User: The target is a GCN5 family acetyltransferase: MNQADTFSYRTKDLVIELATPEDYERVGELTAQSYFAAGHFETPEDSYLQFVRKVRERAEQAEIYVVRREAKIVGSMTLIQIGSDYADIALPGELEIRMLSVDPAAQRGGIGRAMVGATIERARSLPGINAVSLTTGSTWHSARALYESMDFVHVPQRDWVVPGTDISLVVYARKL

The starting design is a 68-residue minibinder: DPREAYRRAARLLEDGEIHLFRGAVRRMLRRYPGDPEARELLYEIVDRFEDRYPPEMDAARRMIAPAA

How does it sit on the target?

Model: All structures and binding effects here are predictions, with no binder made or tested. Binder helix 2 supplies most contacts: H19 and L20 meet target F51, while R22, R26, R27 and R30 lie along the target's A87–L91 loop stretch and W160. Binder R8 and E17 form salt bridges with target D85 and K54, and helix 4 rests on target P163 and G164.

User: What about R to D at position 30 and P to A at position 55?

Model: Binder R30 lies against target L91, and P55 against target G164. This variant is expected to enhance affinity and becomes the baseline. D30 only grazes L91, A55 meets target P163, and binder R26 gains a hydrogen bond to target A90's backbone. Either mutation may help the helices settle.

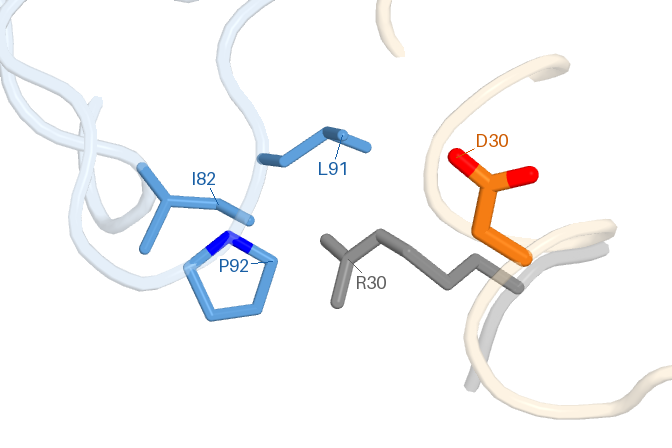
R to D at position 30 near target I82, L91 and P92, with the old side chain gray, the new orange and the target blue. Each close-up shows one of several predicted models, with close polar atoms joined by dashes; the text goes by what most predictions agree on, which may be fewer bonds.

User: And R to K at position 26 with Y to R at position 43?

Model: Binder R26 touches target I89 and hydrogen-bonds to the D88 and A90 backbones; Y43, in helix 3, has no stable target contact. The pair is expected to reduce affinity. K26 keeps I89 and reaches target W160 and R158, but the binder shifts, losing the E17 salt bridge and bringing its R22 near target R98. Poorer charge pairing may be responsible.

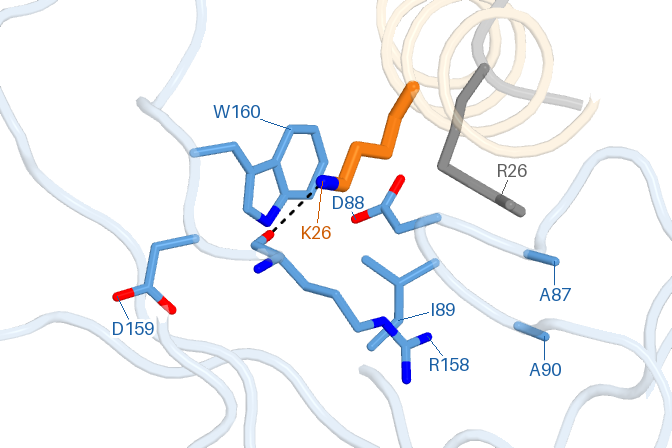
R to K at position 26, with target D88, I89, R158 and W160.

User: How about V to S at position 25 and E to A at position 40?

Model: Neither residue, in helices 2 and 3 respectively, consistently touches the target. Reduced affinity is expected. The replacements make no steady contact either, but binder R26 trades its hydrogen bonds for one to target R158's backbone, approaching a like charge. The cost may be indirect.

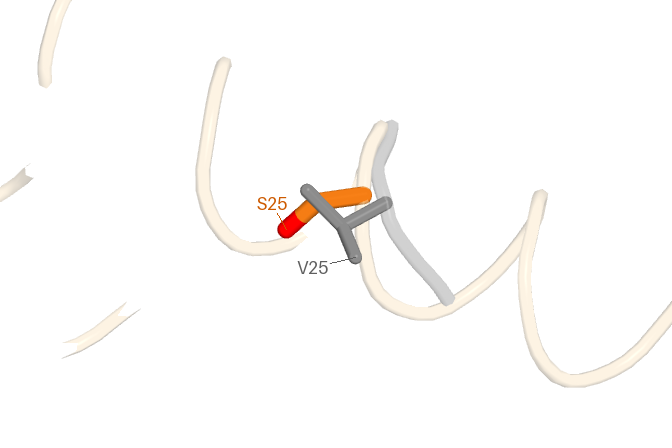
V to S at position 25, with no target residue close enough to show.

User: What about E to R at position 17 and L to T at position 20?

Model: Binder E17, in a loop, pairs with target K54, and L20 nestles against target F51, D85 and Y86. These mutations are expected to reduce affinity sharply. No reliable placement emerges; plausibly, arginine repels K54 and threonine covers the aromatic rings poorly.

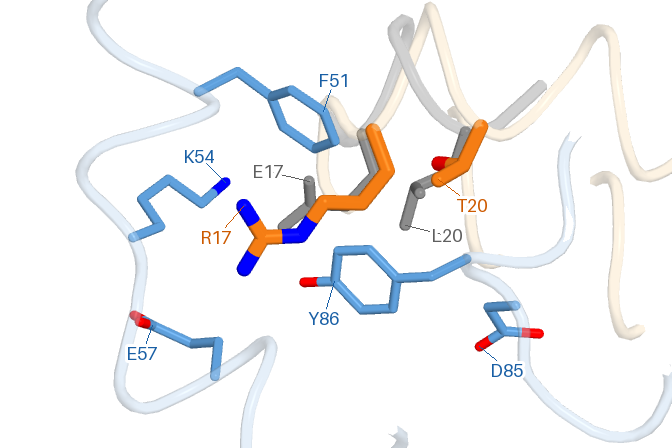
E to R at position 17 and L to T at position 20, overlaid on the baseline pose near target F51, K54 and Y86.

User: And H to Q at position 19 with D to M at position 30?

Model: Binder H19 hydrogen-bonds to target S47 and sits against S47, Y48 and F51; D30 grazes target L91. A large reduction in affinity is expected. Q19 keeps the bond and aromatic contacts but loses the S47 packing, M30 meets target I89, and binder R26 loses its A90 bond. Histidine's flat ring may fit better, though either mutation could be responsible.

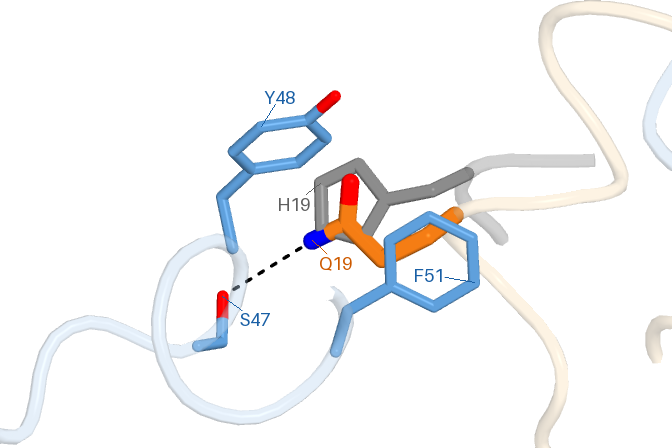
H to Q at position 19, with target S47, Y48 and F51.

User: What happens with L to M at position 20 and R to H at position 27?

Model: Binder L20 contacts target F51, D85 and Y86, while R27 lies on D85 and hydrogen-bonds to target A87's backbone. The variant is expected to reduce affinity greatly. M20 keeps the same neighbors, whereas H27 merely brushes target G83 and S84, suggesting that arginine's reach and charge matter beside this acidic loop.

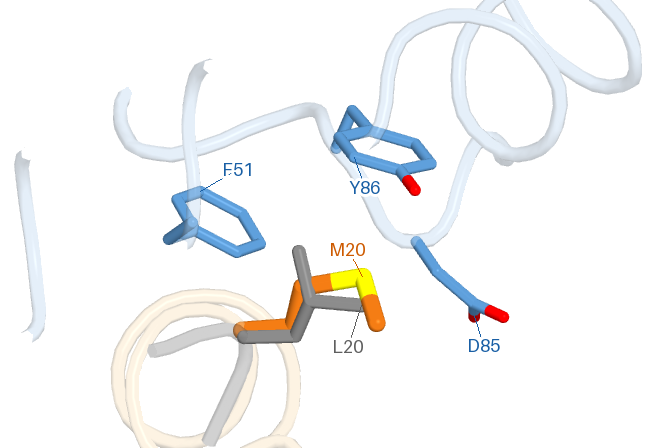
L to M at position 20, with target F51, D85 and Y86.

User: And E to R at position 17 with R to A at position 26?

Model: Binder E17 pairs with target K54, and R26 holds the target's D88–A90 stretch. Affinity is expected to be much reduced. The binder cannot be placed with confidence, perhaps because charge reversal and side-chain shortening remove separate anchors at once.

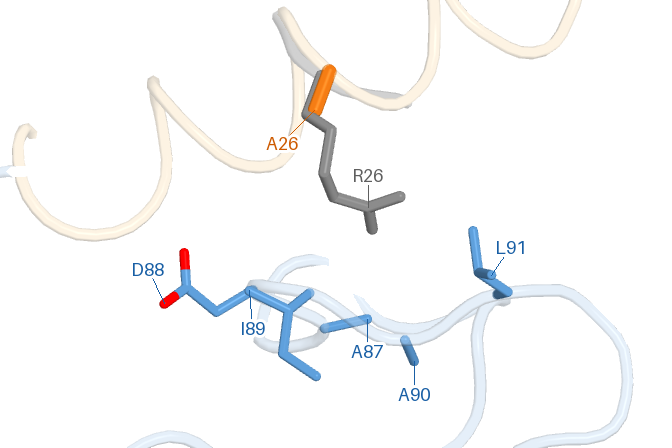
R to A at position 26, overlaid on the baseline pose near target D88, I89 and A90.

User: How about H to Y at position 19 and L to P at position 20?

Model: Together, binder H19 and L20 cover target Y48, F51 and Y86. Replacing them this way is expected to reduce affinity severely, and the pose becomes uncertain. Proline may distort helix 2, and tyrosine may crowd the patch.

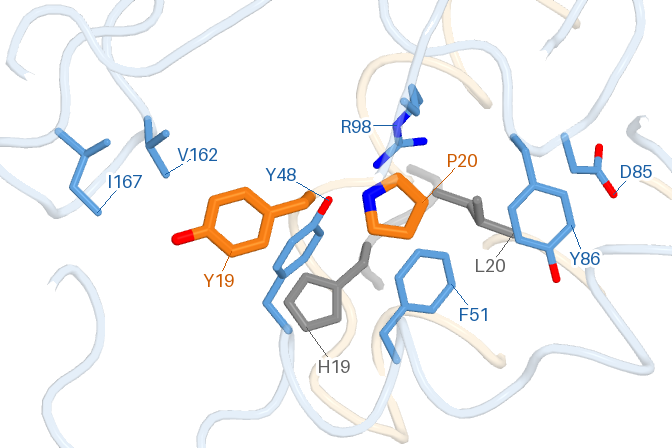
H to Y at position 19 and L to P at position 20, with target Y48, F51 and Y86.

User: What about R to H at position 8 with R to A at position 26?

Model: Binder R8, in helix 1, pairs with target D85 and bonds to the G83 backbone; R26 bonds to the target's D88 and A90 backbones. This pair is expected to reduce affinity. H8 hydrogen-bonds to D85, and A26 scarcely reaches D88. Binder R22 picks up a D88 backbone bond, apparently too little to replace the lost ones.

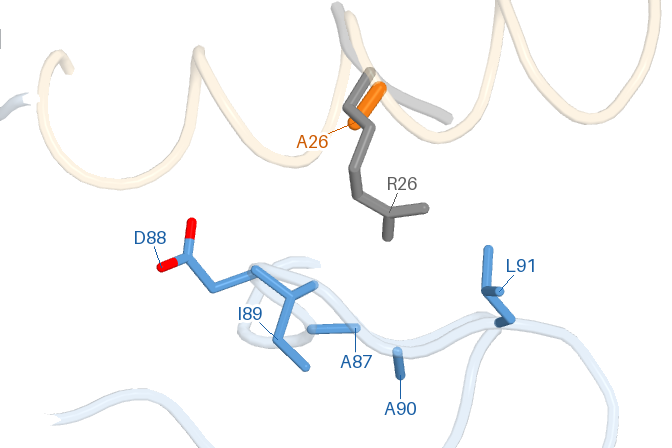
R to A at position 26, with target D88, I89 and A90.

User: And R to H at position 22 with R to F at position 27?

Model: In the baseline, binder R22 pairs with target D88 and leans on W160, while R27 contacts target D85 and A87. The expected effect is reduced affinity. H22 keeps W160 but swaps the salt bridge for a hydrogen bond, F27 meets target I82, and binder R26 loses its hold on the loop. Less positive charge probably suits this acidic stretch poorly.

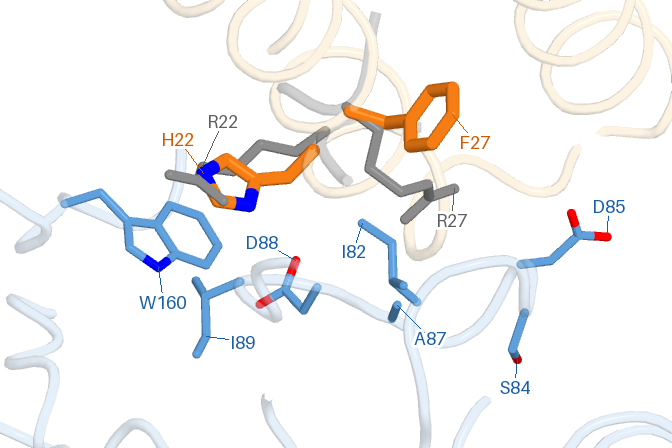
R to H at position 22 and R to F at position 27, with target I82, D85, D88 and W160.

User: What about A to I at position 9 with R to K at position 26?

Model: Binder A9, in helix 1, has no stable target contact; R26 holds target D88, I89 and A90. Enhanced affinity is expected, so both mutations join the baseline. K26 lies along all three residues and bonds to A90's backbone, while binder R22 and R27 gain backbone bonds to target D88 and G83. I9 stays off the interface. Since lysine also appears in a variant that fares worse, its partner mutation seems to matter; isoleucine may improve the binder's internal packing.

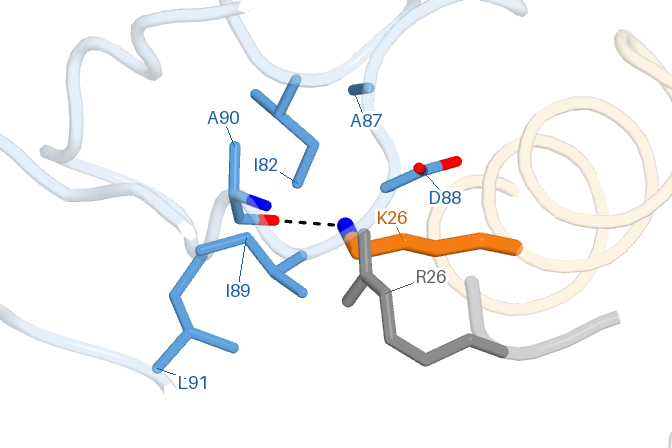
R to K at position 26, with target D88, I89 and A90.

User: And V to S at position 25 with E to H at position 56?

Model: Binder V25 lacks a lasting target contact, and E56, in helix 4, rests on target P163. This variant is expected to reduce affinity substantially. H56 still meets P163, S25 gains no partner, and binder K26 loses its packing against target A90. These small changes do not explain so large a drop.

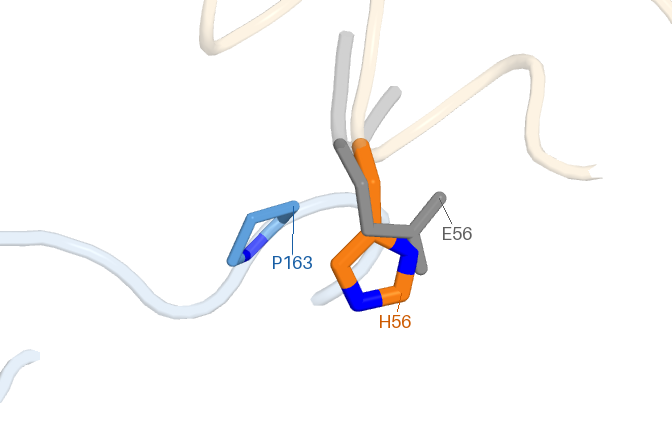
E to H at position 56, with target P163.

User: How about L to M at position 12 and R to H at position 27?

Model: Binder L12, in helix 1, grazes target D85; R27 now forms a salt bridge with D85 and bonds to target G83's backbone. The mutations are expected to reduce affinity steeply, leaving no trustworthy pose. Both variants carrying H27 fare badly, which points to the lost arginine without isolating it.

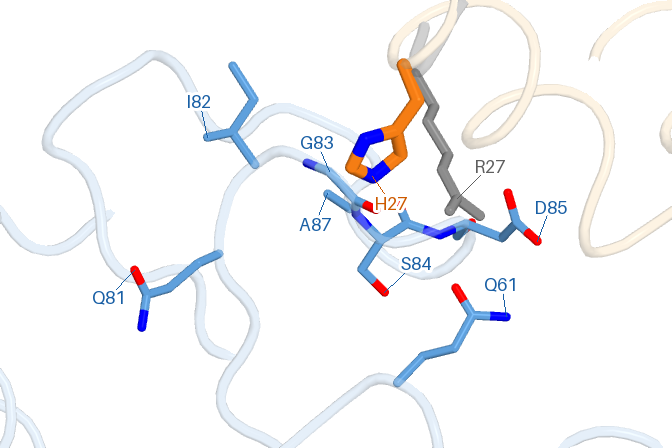
R to H at position 27, overlaid on the baseline pose near target G83, S84 and D85.

User: What about E to H at position 56 with R to E at position 62?

Model: In binder helix 4, E56 touches target P163 and R62 has no regular target partner. Greatly reduced affinity is expected. The binder shifts, H56 leaves P163, and E62 only skims it. Two poor results with H56 suggest that glutamate helps position this helix, though the mechanism is unclear.

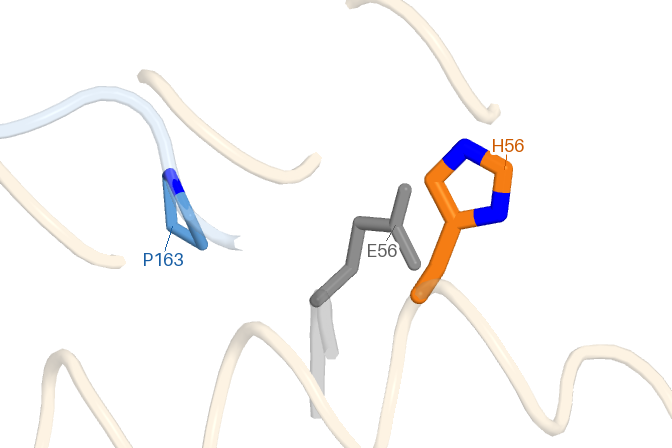
E to H at position 56, with target P163.

User: And L to G at position 12 with L to Y at position 20?

Model: Binder L12 brushes target D85, and L20 sits among target F51, D85 and Y86. The pair is expected to reduce affinity sharply. Y20 keeps the aromatic contacts, but both positions lose D85. Tyrosine may be too bulky, and glycine may loosen helix 1.

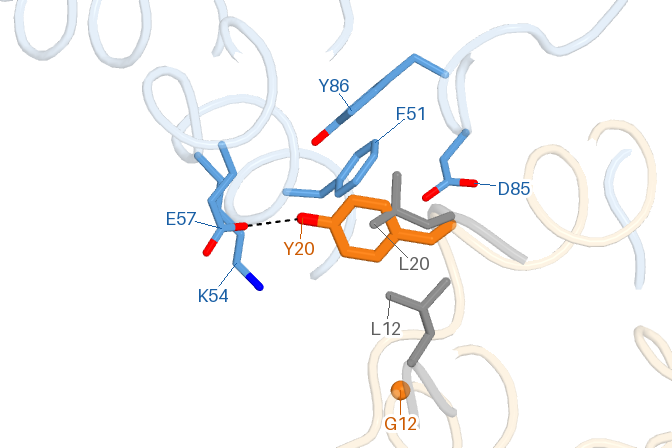
L to G at position 12 and L to Y at position 20, with target F51, D85 and Y86.

User: What about A to S at position 24 and V to S at position 25?

Model: In binder helix 2, A24 just reaches target D85, and V25 has no steady target partner. Affinity is expected to stay about the same, so the baseline stands. S24 sits more closely against D85, and S25 remains off the interface. Serine at 25 thus seems tolerable here, so the earlier losses may owe more to its partner mutations.

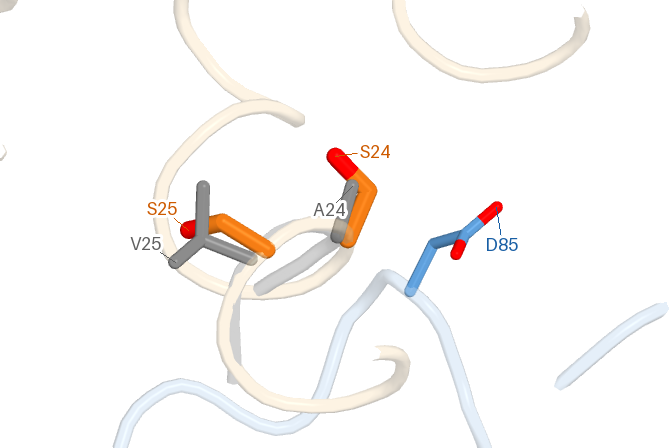
A to S at position 24 and V to S at position 25, with target D85.

User: Which design comes out best, and what does this target want?

Model: The best design is: DPREAYRRIARLLEDGEIHLFRGAVKRMLDRYPGDPEARELLYEIVDRFEDRYPAEMDAARRMIAPAA

It carries A to I at position 9, R to K at position 26, R to D at position 30 and P to A at position 55. Together they are expected to enhance affinity greatly over the start, and the interface is confidently predicted.

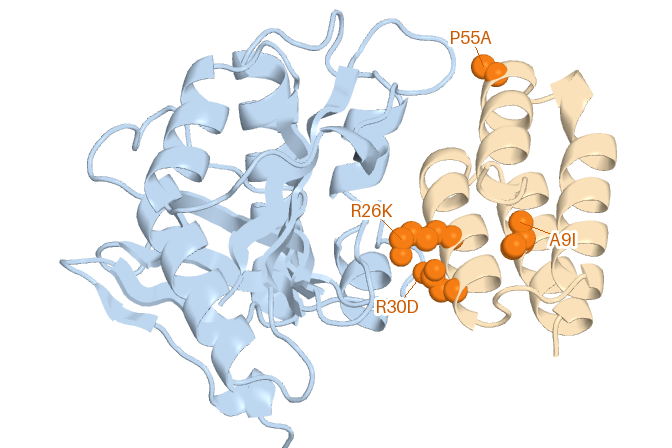
The final complex, with the target pale blue, the binder pale orange and the mutated side chains as orange spheres.

The predictions favor histidine at binder position 19 and leucine at 20 against the target's aromatic patch of Y48, F51 and Y86, with acidic E17 facing target K54. Along the target's acidic G83–A90 loop, they favor long, positive side chains that reach carboxylates or backbone oxygens: arginine at binder positions 8, 22 and 27, and lysine at 26 when paired with I9. At the edges, binder D30 meets target I82, while A55, E56 and A59 cover target P163.

They disfavor reversing the charge at binder position 17, replacing H19 or L20, exchanging the basic residues for short or aromatic ones, and placing histidine at 56. Because the mutations come in pairs, each single-position preference remains an inference.